Engineer: A phenylalanine sits among tyrosines, leucines and histidines at this site on spermidine N(1)-acetyltransferase, the target of a 69-residue minibinder.

Target sequence: MKLLDNEILKLRALEPEDIDMFSLWENDSAYWKQGQTIAPYSRYALKQYIAAAQSDIYETKELKLVIVRICDNQAIGIVDIFNIDHYHSRLEFGILIDPKYKRKGYAIQTIEIVSRYVLDFLHIHQMYCRVSENNEASCLMLEKSGFVRTCVLKDWLRTESGFENVVMYQLIAHNYVD

Starting binder: DDEKILKIRDEIIEILENSDLDDEAIEEIRELLKELKELVPKSPNFGKFIYIYAELKSMVTRKYILENR

The predicted pose of the binder on its target:
């Protein structure tokens, strides 16, 4: 059984040749507006990150995986797994799908792959994510994937028009359905 | 008990060091991690063993990702 794929998508590590794609996605302002990463990275910092992931792969408390469509080996997005807390058995994640590939069910499939690996294989008790309250598509997608809205962080994101709320979604292992 | 937890740790490490993560190895590790899920919370040395359990999960993840890149 493969742990980080289904029949349509696989998740793989960053490779050096991903630098251009990685830089574009990590620095996309649309990505920031979804309440994920809030600071752009220099190209130099991204190259150092990829190099460190290749040489010191168990020292990080963070893991970035490329979402790849199996049929054509096309990279379509990134999963960011971070804030890993082994003592309290929880981790945070974020998903970015390139706009060209949105609305094709890829995000939901990616969540299912990650949640099966994290909750069913690694036995980590929960996954959570934070999403702008105004990102209705992401909120609906998380709810369809079994995530529960548990709190609202008021004025959590600065925007050009003021501030936005962020909602926290949790998927806890006893609530997980395969 | 604590002795069994350490035996399972050693067994997982041996699999990781001595074989590729094929379907058989993955299923062995799945069962061993599941046993740890049940044993670690019951240990009087929970604080020590929770970090051992975490490290094993990280090692499995690393090896799997490297083999399937």
């Amino acid at each position: 059984m493969k742990l980080l794929d289904n029949e349509i998508l696989k998740l793989r590590a960053l490779e050096p040749e991903d630098i251009d794609m990685f830089s574009l996605w990590e620095n996309d302002s649309a990505y920031w507006k979804q309440g994920q990463t809030i600071a752009p990275y220099s190209r130099y910092a991204l190259k150092q990150y990829i190099a460190a992931a290749q040489s010191d792969i168990y020292e990080t408390k963070e893991l970035k995986l490329v979402i790849v469509r199996i049929c054509d080996n096309q990279a379509i997005g990134i999963v960011d797994i971070f804030n890993i807390d082994h003592y309290h058995s929880r981790l945070e994640f974020g998903i970015l799908i390139d706009p060209k590939y949105k609305r094709k069910g890829y995000a939901i499939q990616t969540i299912e792959i990650v949640s099966r690996y994290v909750l069913d294989f690694l036995h980590i008790h929960q996954m959570y994510c934070r999403v702008s309250e105004n990102n209705e598509a992401s909120c609906l997608m998380l709810e369809k994937s079994g995530f529960v809205r548990t709190c609202v962080l008021k004025d959590w994101l600065r925007t050009e028009s003021g501030f936005e709320n962020v909602v926290m979604y949790q998927l806890i292992a006893h609530n997980y359905v395969d | 008990d604590d002795e069994k937890i350490l035996k399972i740790r050693d067994e997982i490490i041996e699999i990781l060091e001595n074989s590729d993560l094929d379907d058989e190895a993955i299923e062995e590790i799945r069962e061993l991690l599941k046993e740890l899920k049940e044993l670690v919370p019951k240990s009087p040395n929970f604080g020590k063993f929770i970090y051992i359990y975490a490290e094993l999960k990280s090692m499995v993840t690393r090896k799997y990702i490297l083999e399937n890149r």

How do they meet?

Analyst: All structures and binding effects here come from computation rather than measurement. The binder's second helix lies against that phenylalanine, target Phe121. Its third helix runs from target Tyr87 and His86 past Tyr117 to Leu3 and Glu15.

Engineer: What does Tyr51→Phe/Arg69→Ala do?

Analyst: It is predicted to bind more weakly. Either ring at position 51 rests on target Tyr87, but alanine gives up arginine's salt bridge to target Glu15 and hydrogen bond to Gln54. That loss is the likelier cause, though the mutations are not separated.

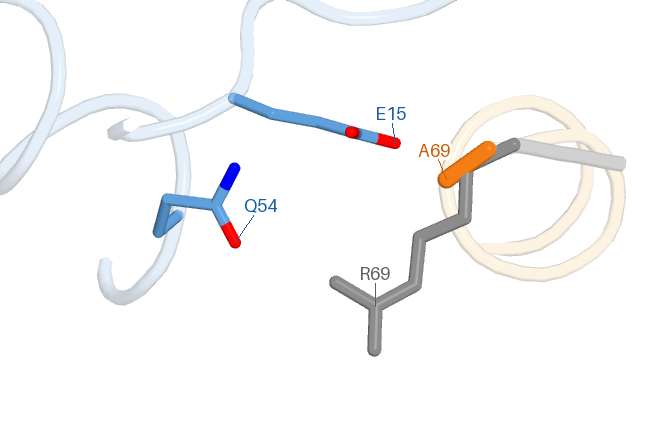
Arg69→Ala, with the old side chain gray, the new one orange, and target Glu15 and Gln54 blue. The close-ups each come from a single predicted structure, whose polar contacts are dashed; only those that persist from model to model count as bonds in the text.

Engineer: And Ala54→Gly, in the third helix?

Analyst: It comes out ahead in the prediction and becomes the parent sequence. Alanine's packing against target His86 gives way to a backbone hydrogen bond, and binder Lys57 and Ser58 also engage that histidine. Removing the methyl group may allow a closer approach.

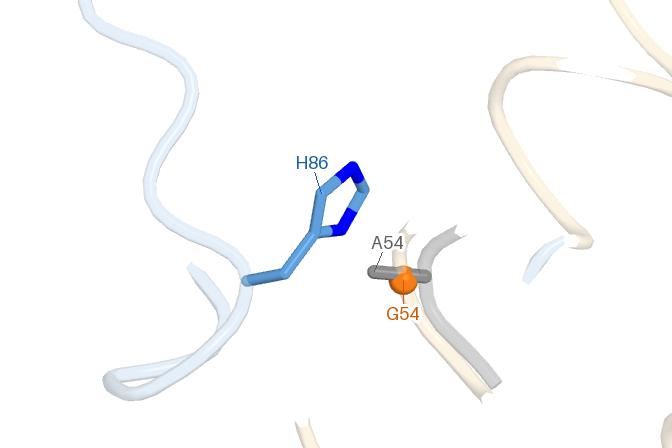
Ala54→Gly beside target His86.

Engineer: How about Tyr53→Phe/Tyr64→Glu?

Analyst: The calculation strongly disfavors it and finds no reliable placement. Binder Tyr53 only grazes the target, whereas Tyr64 covers target Leu3 and Leu4 and hydrogen-bonds to the Leu3 backbone. A carboxylate probably suits those leucines poorly, but either mutation could contribute.

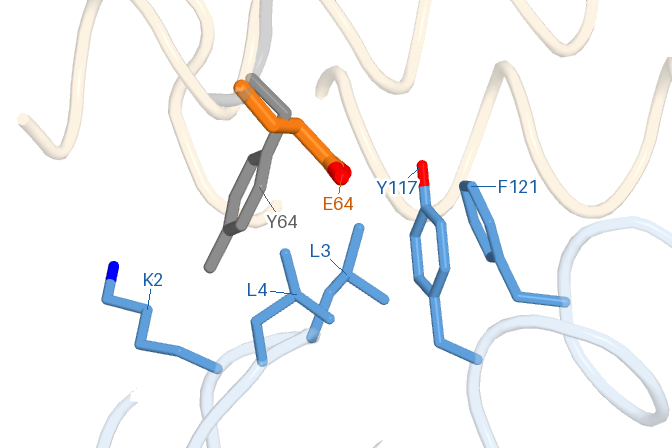
Tyr64→Glu laid onto the earlier pose, with target Leu3, Leu4 and Tyr117.

Engineer: What happens with Arg30→Lys/Gly54→Ala?

Analyst: This variant scores below the parent sequence. Lysine keeps arginine's contact with target Phe121 and adds a salt bridge to Asp120, yet binder positions 54 and 58 lose their hydrogen bonds to target His86. Restoring the methyl plausibly undoes the earlier gain.

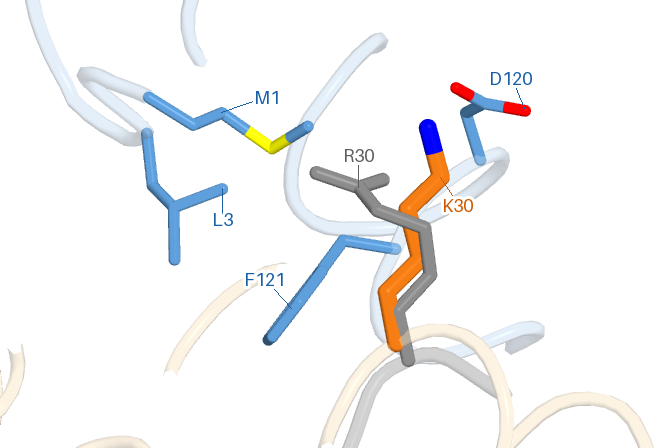
Arg30→Lys near target Asp120 and Phe121.

Engineer: And Thr61→Glu?

Analyst: It is predicted to bind much more weakly. Glutamate retains threonine's packing and hydrogen bond with target Tyr117 and reaches Leu63, while binder Gly54 loses its bond to target His86. Burying a longer, charged side chain may cost more than the added contact returns.

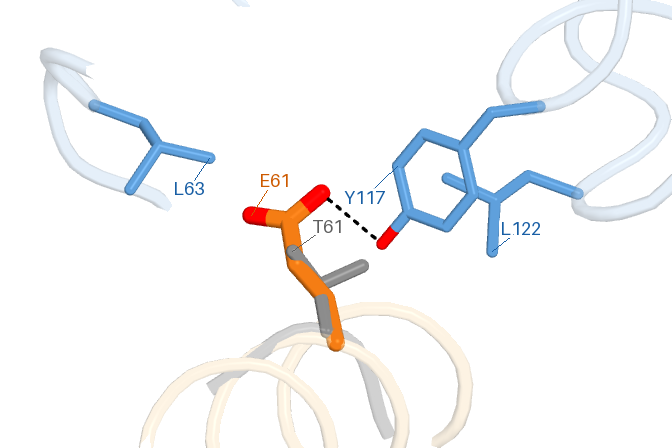
Thr61→Glu among target Leu63, Tyr117 and Leu122.

Engineer: What about Ile29→Val/Tyr53→Asp?

Analyst: That comes out far behind in the prediction. The light touches of binder Ile29 on target Phe121, and of binder Tyr53 on target Leu122 and His123, disappear. The binder shifts, losing hydrogen bonds to target His86 and a contact with Tyr87. Perhaps the original residues help hold its helices in place.

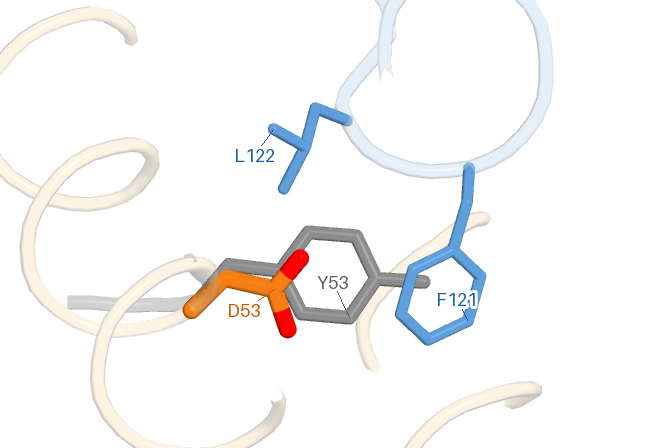
Tyr53→Asp near target Phe121 and Leu122, with the old binder laid onto the new pose.

Engineer: How does Leu33→Glu/Lys57→Arg fare?

Analyst: It is predicted to be very damaging, leaving the bound arrangement uncertain. In the parent sequence, Leu33 lies against target Phe121, while Lys57 contacts target His86 and Leu122 and bonds to the latter's backbone. Charge beside the aromatic ring could be responsible, as could arginine's bulkier tip.

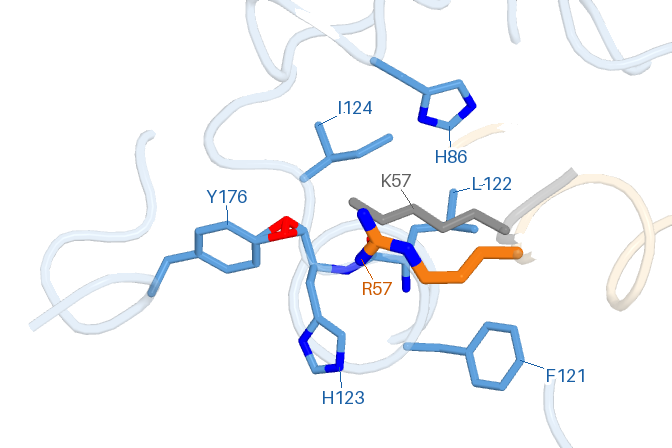
Lys57→Arg with target His86, Leu122 and His123.

Engineer: And Ile29→Phe?

Analyst: It scores level with the parent sequence and is not kept. A glancing contact with target Phe121 becomes full packing, so the contacts do not explain the lack of gain.

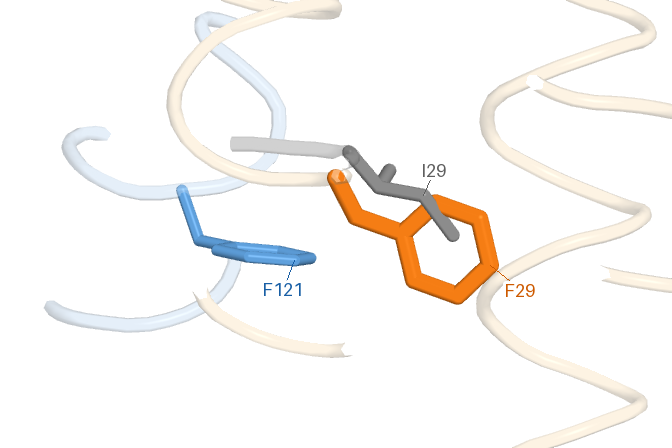
Ile29→Phe beside target Phe121.

Engineer: What does Asp23→Thr change?

Analyst: It is predicted to be tolerated, without benefit, so aspartate stays. Threonine hydrogen-bonds to the backbone of target Met1, where aspartate has no lasting contact in the parent sequence. A bond to a potentially mobile chain end may be worth little.

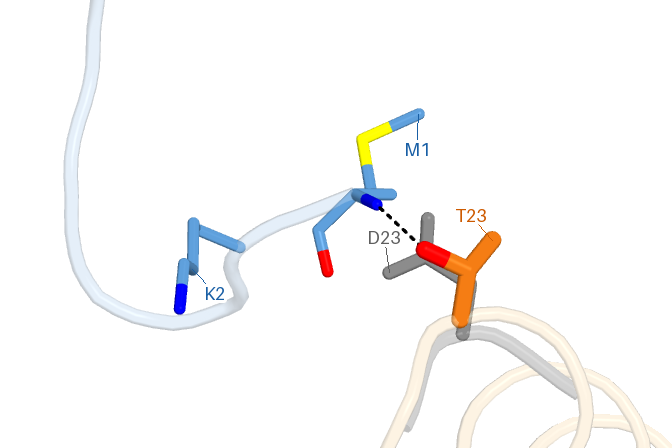
Asp23→Thr near target Met1 and Lys2.

Engineer: And Tyr64→Arg?

Analyst: It scores far below the parent sequence, with no dependable docking. Arginine can donate hydrogen bonds but probably cannot replace the ring against target Leu3 and Leu4. This single mutation also strengthens the suspicion against glutamate at that position.

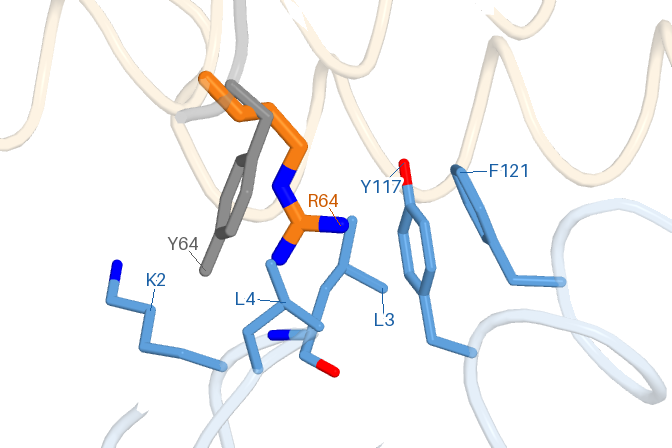
Tyr64→Arg laid onto the earlier pose, with target Lys2, Leu3 and Leu4.

Engineer: What about Glu38→Lys, in the second helix?

Analyst: The prediction is essentially unchanged, and glutamate remains. Neither side chain holds a contact with the target, which probably explains why reversing the charge matters so little.

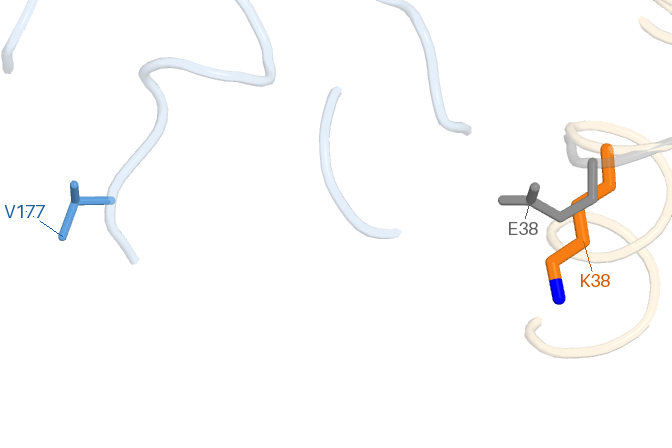
Glu38→Lys with target Val177.

Engineer: And Leu33→Phe?

Analyst: This variant is predicted to bind more tightly and becomes the parent sequence. Both residues meet target Phe121, but an aromatic ring may offer it a broader nonpolar surface. Binder Ser58 also regains contact with target Tyr58.

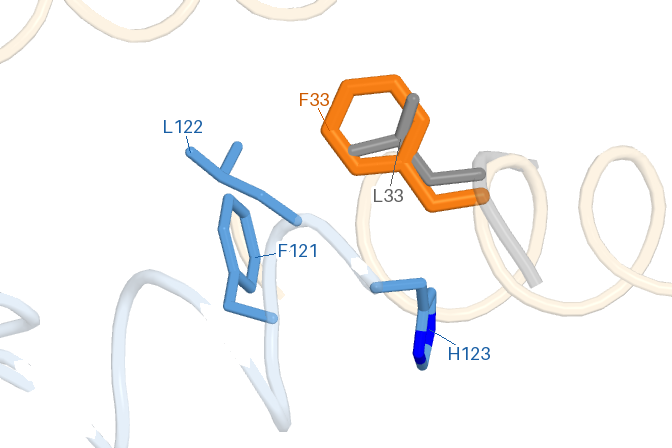
Leu33→Phe beside target Phe121, Leu122 and His123.

Engineer: How does Phe46→Glu/Glu55→Lys compare?

Analyst: It comes out about even in the prediction and is not carried forward. Position 46 loses its packing against target Tyr87, while the previously unengaged position 55 gains a salt bridge to target Asp56 and contact with Tyr58. The effects may cancel, or both may be small.

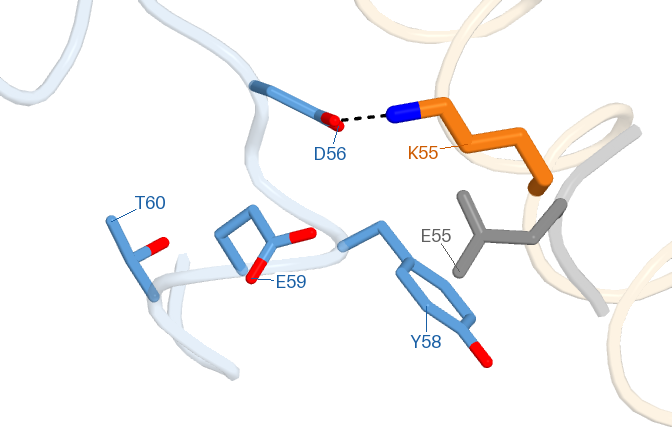
Glu55→Lys near target Asp56 and Tyr58.

Engineer: What about Tyr53→Phe/Ile65→Leu?

Analyst: The pair is favored by the calculation, and both join the parent sequence. Position 53 still only brushes target Leu122. The new leucine keeps isoleucine's contacts with target Leu63 and Leu65 and trades target Ala13 for Arg12, while binder Tyr64 adds a hydrogen bond to the backbone of target Leu4. Leucine's shape may fit better, but neither mutation can be credited alone.

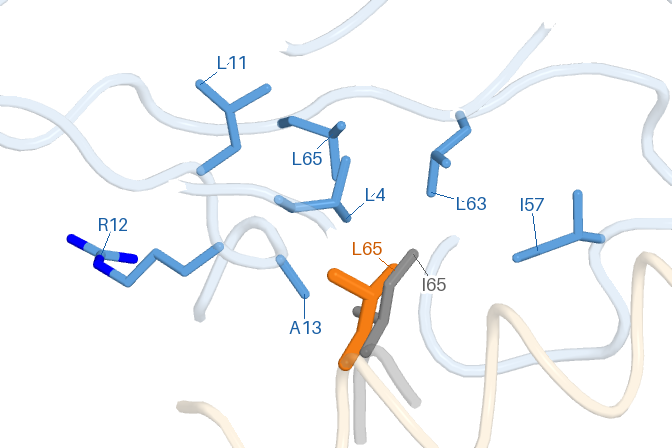
Ile65→Leu among target Arg12, Ala13, Leu63 and Leu65.

Engineer: And Phe33→Asp/Leu65→Lys?

Analyst: It is predicted to bind far more weakly, and no trustworthy complex emerges. Both mutations put charge where nonpolar side chains meet the target, at its Phe121 and its Leu63 and Leu65. Either could be enough to disrupt the interface.

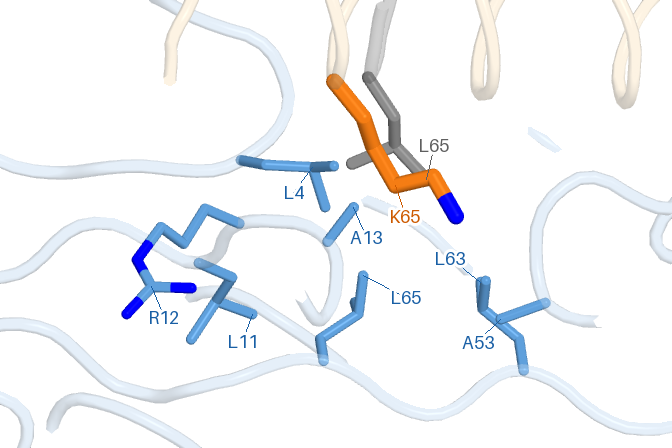
Binder Leu65→Lys with target Arg12, Leu63 and Leu65.

Engineer: What does Glu38→Arg do?

Analyst: It is predicted to be neutral and is not adopted. Like glutamate and lysine here, arginine finds no stable partner on the target.

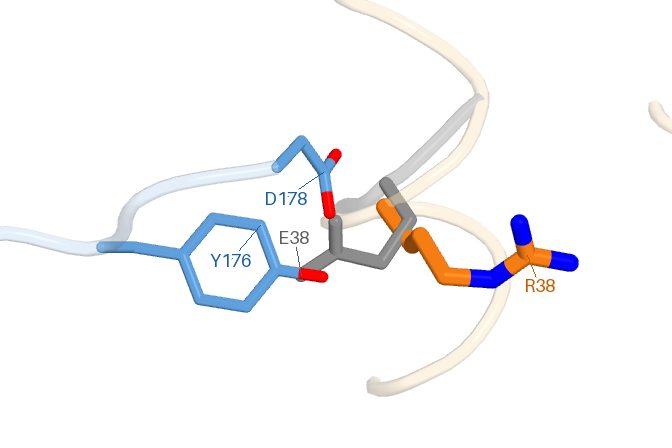
Glu38→Arg with target Tyr176 and Asp178.

Engineer: Which design is best overall?

Analyst: The one carrying Leu33→Phe/Tyr53→Phe/Ala54→Gly/Ile65→Leu. It scores far above the starting binder, and its interface is predicted with confidence.

Final sequence: DDEKILKIRDEIIEILENSDLDDEAIEEIRELFKELKELVPKSPNFGKFIYIFGELKSMVTRKYLLENR

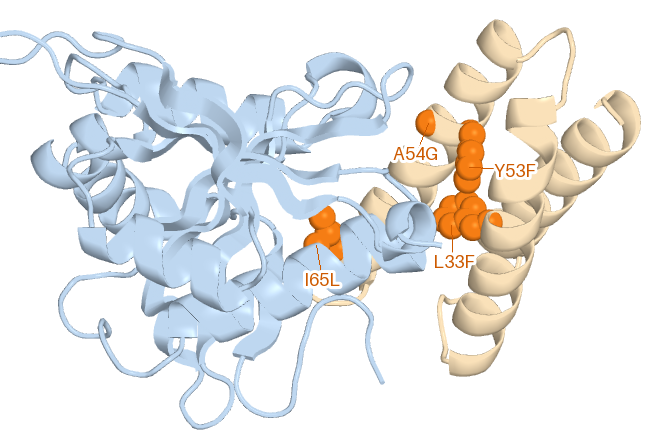
The final complex, with the target pale blue, the binder pale orange, and side chains that differ from the start as orange spheres.

Engineer: So what does this target want from a binder?

Analyst: The predictions favor nonpolar cover for target Phe121, with phenylalanine at binder position 33, alongside binder Ile29, Arg30 and Val60. They favor tyrosine at 64, offering both a ring and hydrogen bonds to target Leu3 and Leu4, and leucine at 65 against target Leu63 and Leu65, tested together with phenylalanine at 53. Glycine is preferred to alanine at 54, although its bond to target His86 is not evident in the final model.

The favored design also keeps its polar anchors: Lys57 to the backbone of target Leu122, Thr61 to target Tyr117, and Arg69 to target Glu15. The mutations at 23, 29 and 38 tried singly offer no predicted gain. The main thing to avoid is new charge at packed positions, most clearly glutamate at 61 and arginine at 64. Paired mutations suggest the same caution at 33 and 65, and at the barely contacting position 53.